The surface this nanobody covers runs from one side of a helix across neighboring strands and loops. It belongs to a HicA family toxin from a type II toxin-antitoxin system of Nostocales.

Target sequence: MGKLRVLSAREVCRILEENGFVQVRQRGSHIMMQMQTEDSTITVPIPNYEELRIGTLRSIIRQSGLPRVLFEVT

Starting binder: QVQLQESGGGLVQAGGSLRLSCAASGYTDSIKNTGWYRQAPGKEREFVAAINRNGGTAYADSVKGRFTISRDNAKNTVYLQMNSLKPEDTAVYYCAAMTSIGQLDYDYWGQGTQVTVSS

Predicted complex (target, then binder):
Amino acid sequence: MGKLRVLSAREVCRILEENGFVQVRQRGSHIMMQMQTEDSTITVPIPNYEELRIGTLRSIIRQSGLPRVLFEVT
Amino acid sequence: QVQLQESGGGLVQAGGSLRLSCAASGYTDSIKNTGWYRQAPGKEREFVAAINRNGGTAYADSVKGRFTISRDNAKNTVYLQMNSLKPEDTAVYYCAAMTSIGQLDYDYWGQGTQVTVSS
Repeated sequence: MGKLRVLSAREVCRILEENGFVQVRQRGSHIMMQMQTEDSTITVPIPNYEELRIGTLRSIIRQSGLPRVLFEVT
Repeated sequence: QVQLQESGGGLVQAGGSLRLSCAASGYTDSIKNTGWYRQAPGKEREFVAAINRNGGTAYADSVKGRFTISRDNAKNTVYLQMNSLKPEDTAVYYCAAMTSIGQLDYDYWGQGTQVTVSS
């Protein structure tokens, strides 16, 4: 596994948007990103930080279902 | 700056259809995402649908399959086609626009248009 990038909420939201997610609203301090699938909806809350902790980033990746490589250092 | 103007609201019988329009004016090239929100009396404002610059769309579960969001770039207008309307769809519908992805707040809101669905 490659190393995860140091990413902001904004950068993560951009990656998600490039890969089928749409920003739908905020909830409290969280940005809500949503992707429609064939029979369901995936919603991923993103805490609005300038630098996401690695545990938070791992949780976002898991919830998104996107490939980890999209968030890795090249 | 950006200004948003909703139109197309009104009174309709259950099972009917309405098409809402959100016309944007001003610095419209800056818009990245446009959304529709609604608020019924005594309730919190809730998400309905959104469309981003790439044509990606998202819907609330309560409207999926009945409502369709679309965009006409030549007219700087976002539409909400509302079919199979139900009394619970009665609300003020607001258009909102965002000029940056990944920010907490929408930058611009319209004044709202009333949709009333009678049984």

All structures and outcomes here are computed, not measured. Numbering runs sequentially along each chain, with no antibody scheme. Each step changes the binder's parent sequence, meaning the best design so far, and only improvements are carried forward.

## Step 1: Asn54 to His

The binder's Asn54, in CDR2, only grazes Glu17 on the target's helix. When you put His there, predicted affinity holds about level. The ring rests against Glu17, apparently to little benefit, so Asn stays.

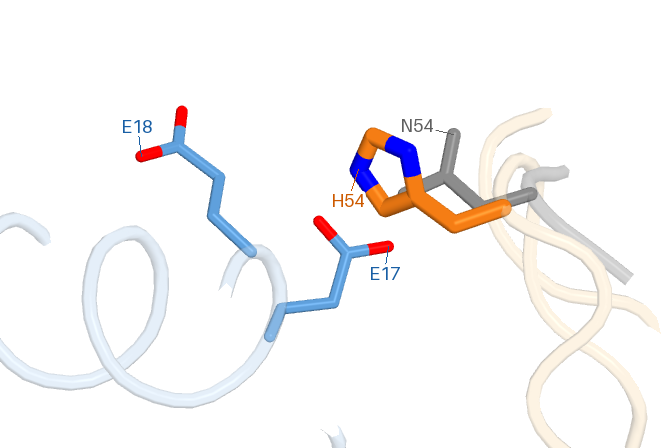
Asn54 to His beside target Glu17 and Glu18, with the old side chain gray, the new one orange and target residues blue. In every panel, a dashed line is a polar contact in that particular model; only those that persist from model to model count as bonds in the text.

## Step 2: Gly56 to Ser and Met98 to Leu

Gly56 in CDR2 brushes target Val22, while Met98 in CDR3 lies against target Gln23. Together, the changes greatly stabilize the modelled complex, and both enter the parent sequence.

Ser56 lightly touches target Gly20 and Val22, and Leu98 still meets Gln23. Elsewhere, binder Glu44 reaches target Arg27, binder Ile101 reaches target Arg14, and binder Asp105 forms a salt bridge with target Arg25. The whole interface may sit better, though this step cannot divide the credit.

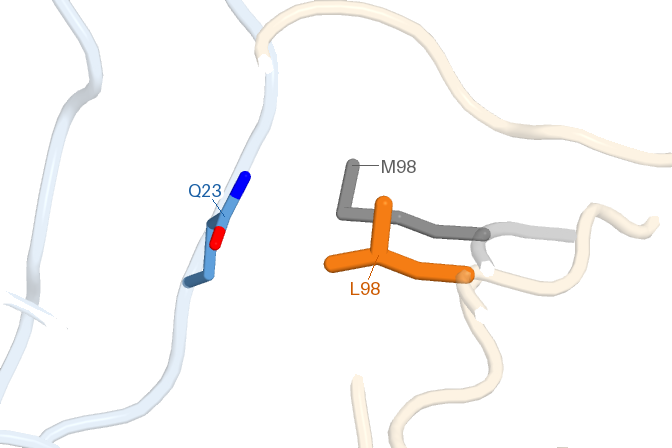
Met98 to Leu beside target Gln23.

## Step 3: Asn52 to Ile and Gln103 to Asn

Asn52 in CDR2 hydrogen-bonds to the target's Glu17 and Phe21 backbone, while Gln103 in CDR3 uses its own backbone to bond with target Gln23. The pair leaves the nanobody a far weaker predicted binder, with no reliable placement on the target. Ile cannot make Asn's side-chain hydrogen bonds, a plausible cause, but either change could be responsible.

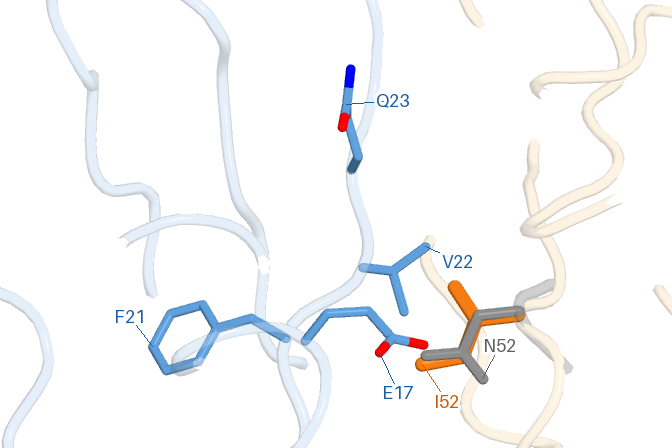
Asn52 to Ile, laid onto the parent's pose, with target Glu17, Phe21, Val22 and Gln23.

## Step 4: Ser100 to Ile

Ser100 in CDR3 hydrogen-bonds to Arg10 on the target's helix. In the Ile variant, predicted recognition of the target is better, and the change is kept.

Ile100 leans against Arg10, although binder Ile101 loses touch with target Arg14. Arginine has a long hydrocarbon stem beneath its charge, so nonpolar packing may be worth more here than a hydrogen bond that competes with water.

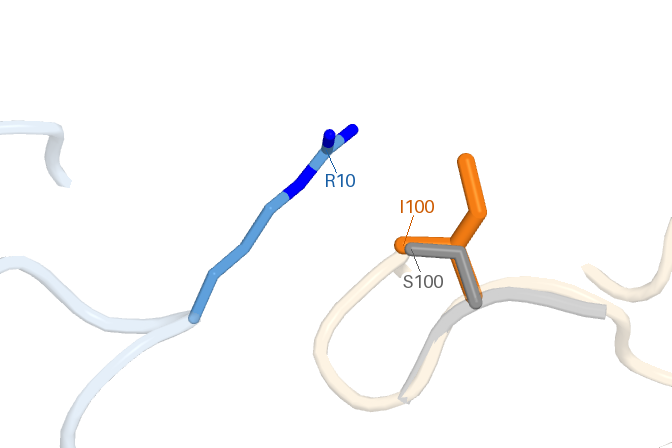
Ser100 to Ile beside target Arg10.

## Step 5: Thr57 to Phe

Thr57 in CDR2 makes glancing contact with target Val22 and Gln36. With Phe present, the binder's grip is expected to stay about the same. The ring settles on Gln36, but this extra contact seems to add little, and Thr remains.

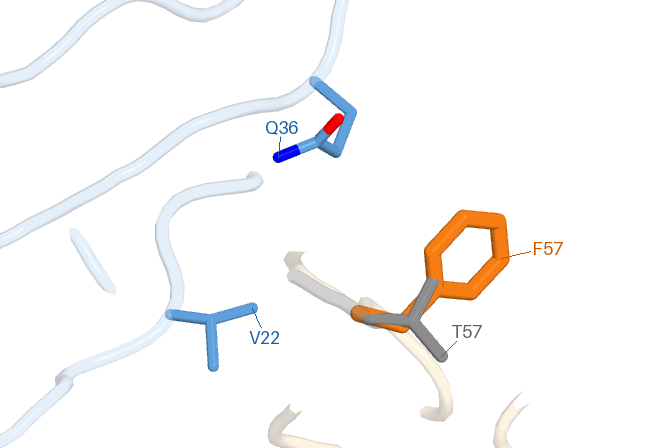
Thr57 to Phe near target Val22 and Gln36.

## Step 6: Asn52 to Leu

In the current parent sequence, Asn52 hydrogen-bonds to target Glu17. Computed against that parent, Leu is strongly negative for binding, and no dependable bound structure emerges. Leu is close to Asn in size but nonpolar, which suggests that this site needs hydrogen bonding, in keeping with step 3.

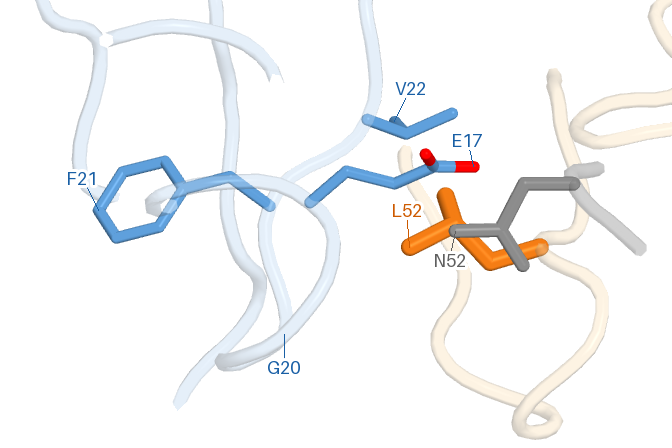
Asn52 to Leu with target Glu17, Gly20, Phe21 and Val22.

## Step 7: Ser56 to Gly

The binder's Ser56 skims target Gly20 and Val22. When you put Gly back, predicted affinity falls.

Gly56 keeps only the faint Val22 contact. Binder Tyr37 stops packing against target Arg25, although binder Tyr59 and Ile101 gain contacts with target Gln34 and Arg14, respectively. Ser thus appears to help in its own right, perhaps by making the loop less flexible.

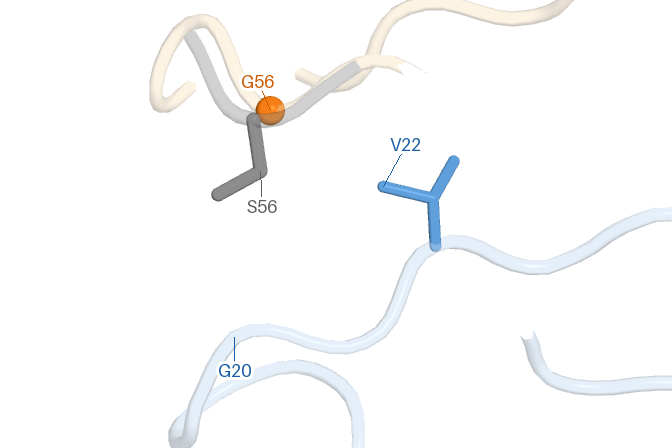
Ser56 to Gly near target Gly20 and Val22.

## Step 8: Leu104 to Thr

Leu104 in CDR3 nestles against target Arg25, Ser29 and Ile31. Changing it to Thr severely destabilizes the modelled complex. Thr keeps Ile31 but trades the other two for target Gln26 and Asn48. A shorter, more polar side chain probably fills this patch less well.

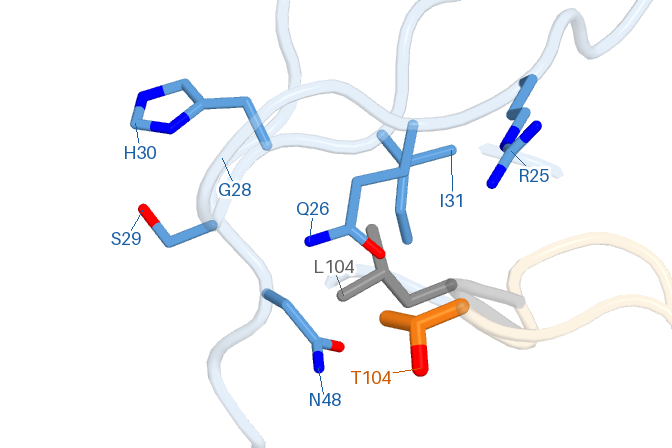
Leu104 to Thr among target residues including Arg25, Gln26, Ser29, Ile31 and Asn48.

## Step 9: Ser56 to Gly and Leu98 to Gly

The binder's Ser56 sits at the edge of target Gly20 and Val22, and its Leu98 presses on target Gln23. Two glycines leave it a much weaker binder in the prediction, with no trustworthy pose. Gly56 alone costs less, so stripping away the Leu98 side chain probably adds to the damage.

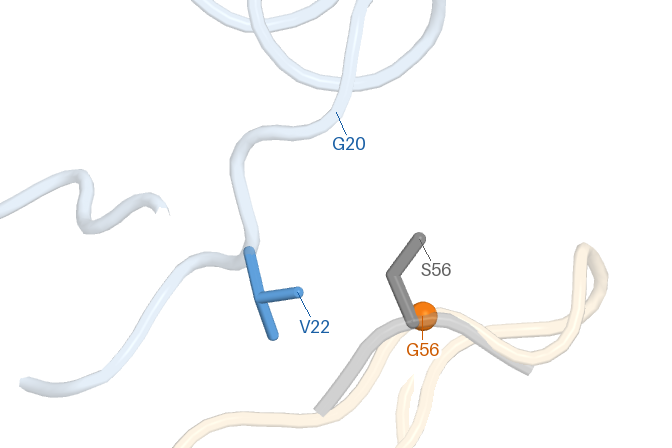
Ser56 to Gly, one of the paired changes, with target Gly20 and Val22.

## Step 10: Tyr59 to Val and Gly102 to Glu

Tyr59 in CDR2 just reaches target Gln34 and Gln36, while the backbone of Gly102 in CDR3 hydrogen-bonds to target Gln23. In this variant, predicted recognition is far poorer, and the binder's position becomes uncertain. Glu may not fit where the backbone comes so close to the target, but neither change is tested alone.

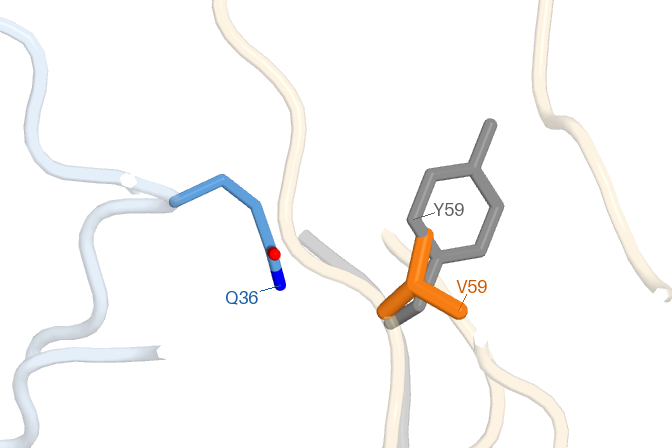
Tyr59 to Val beside target Gln36.

## Step 11: Gln103 to Ser

The binder's Gln103 bonds to target Gln23 through its backbone. With Ser in its place, the binder's hold is expected to loosen. The backbone bond survives, and binder Asn52 and Leu104 even gain contacts, so the interface contacts do not explain the decline.

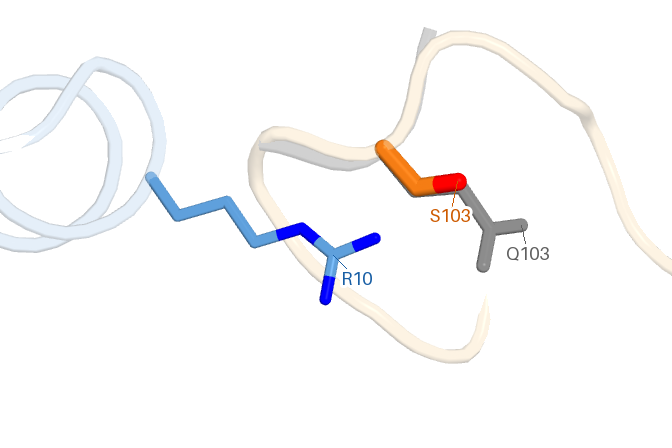
Gln103 to Ser, shown with target Arg10.

## Step 12: Leu98 to Ser

The binder's Leu98 rests on target Gln23. Compared with the parent sequence, Ser comes out strongly negative for computed binding.

Ser98 makes no lasting contact with the target, and Asn33 in CDR1 loses its hydrogen bond to the Gln23 backbone. New CDR2 contacts with target Glu17 and Phe21 do not compensate. Leucine's bulk may support the wider arrangement around Gln23.

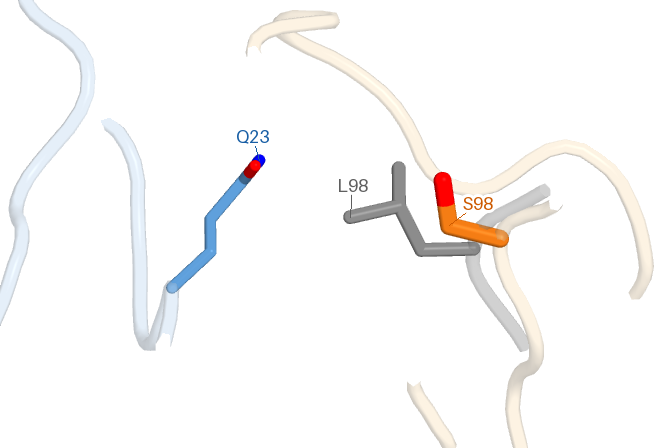
Leu98 to Ser beside target Gln23.

## Step 13: Tyr106 to Met

Tyr106 in CDR3 lies against target Arg25. When you swap in Met, predicted affinity drops. Met finds no steady partner on the target, and binder Tyr37 also lets go of Arg25, shifting its hydrogen bond to the target's Val24 backbone. A flat aromatic ring likely supports the arginine better than a flexible chain does.

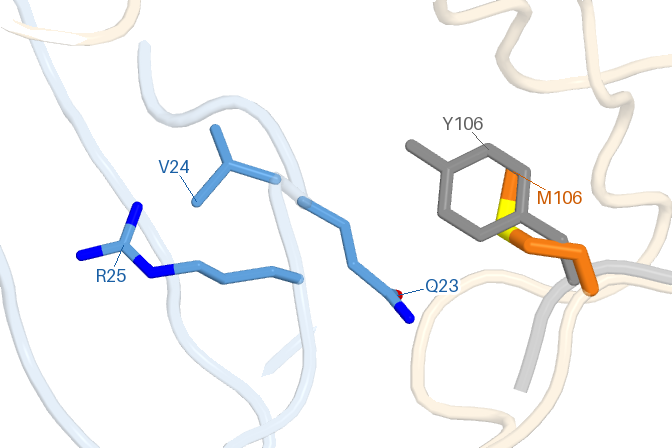
Tyr106 to Met with target Gln23, Val24 and Arg25.

## Step 14: Asn54 to Phe

The binder's Asn54 still makes only marginal contact with target Glu17. Phe stabilizes the modelled complex and joins the parent sequence.

Its ring covers target Glu17 and Glu18, and binder Arg53 gains a salt bridge to Glu17. Binder Asn52 exchanges its bond to Glu17 for one to the target's Phe21 backbone, while binder Ile101 regains target Arg14. Phe is larger and less polar than the His of step 1, and may better suit the glutamates' hydrocarbon stems.

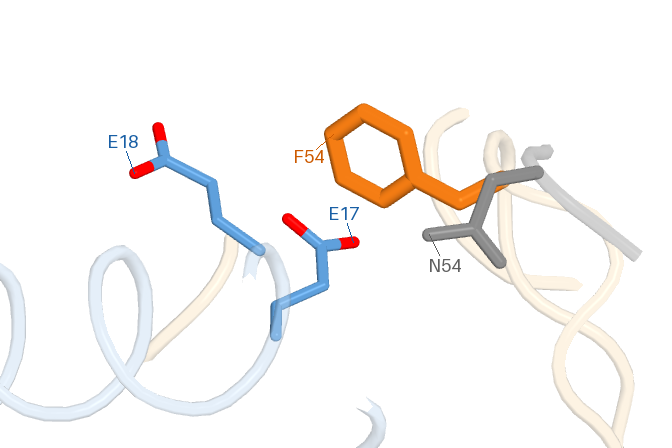
Asn54 to Phe beside target Glu17 and Glu18.

## Step 15: Phe54 to Trp and Ala58 to Gly

In CDR2, Phe54 covers target Glu17 and Glu18, and Ala58 sits on target Val22. The two changes leave the nanobody a weaker predicted binder.

Trp keeps both glutamate contacts, whereas Gly58 only skims the target's strands. Some contacts appear elsewhere, but binder Tyr37 loses target Arg25, and binder Glu44 loses its salt bridge to target Arg27. Either change could be shifting the binder.

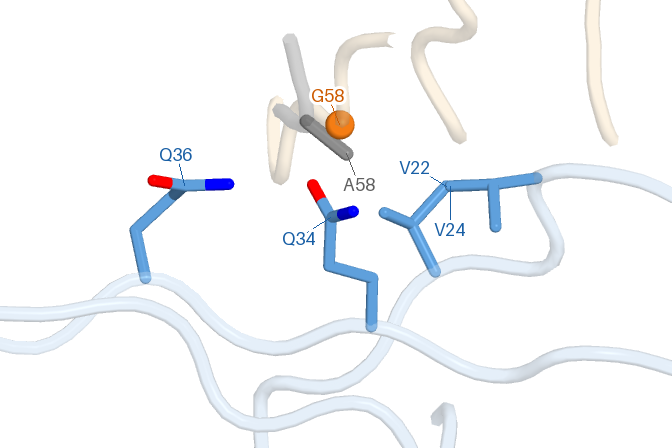
Ala58 to Gly with target Val22, Val24, Gln34 and Gln36.

## Step 16: Leu98 to Ile

The binder's Leu98 is in contact with target Gln23. In the Ile variant, predicted recognition is far poorer.

Ile still meets Gln23, but despite gains elsewhere, binder Tyr37 again loses target Arg25 and the salt bridge to target Arg27 breaks. Ile branches closer to the backbone than Leu or Met, so shape may matter here as well as bulk.

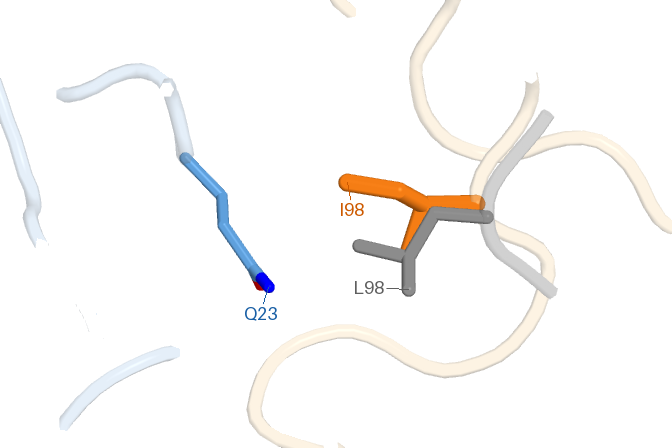
Leu98 to Ile beside target Gln23.

## The resulting design

The best design in the series carries Asn54 to Phe, Gly56 to Ser, Met98 to Leu and Ser100 to Ile. Its predicted binding is far better than the starting binder's, and its interface is modelled with confidence.

Final binder: QVQLQESGGGLVQAGGSLRLSCAASGYTDSIKNTGWYRQAPGKEREFVAAINRFGSTAYADSVKGRFTISRDNAKNTVYLQMNSLKPEDTAVYYCAALTIIGQLDYDYWGQGTQVTVSS

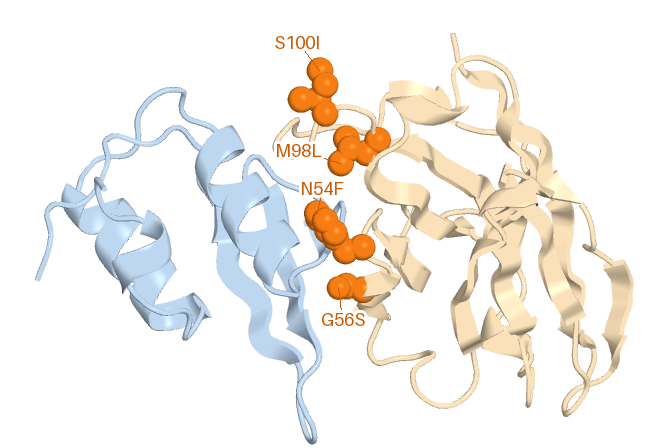
The whole final complex, with the target pale blue, the binder pale orange and side chains that differ from the start as orange spheres.

## What this target wants

Around target Gln23, the predictions favor a binder with Leu98 for packing, alongside hydrogen bonds from Asn33 and the backbones of Gly102 and Gln103. Around target Arg25, they favor the binder's bulky Leu104 and aromatic Tyr106, accompanied by Tyr37 and an Asp105 salt bridge. Along the target's helix, they prefer nonpolar side chains, binder Phe54 and Ile100, even though the partners are charged. In CDR2, they also favor a hydrogen-bonding Asn52 and Ser over Gly at 56.

The changes they argue against are nonpolar replacements for binder Asn52, a small side chain or Ile at 98, Ser at 103, Thr at 104 and Met at 106. An added contact alone, as with His54 or Phe57, need not improve predicted binding.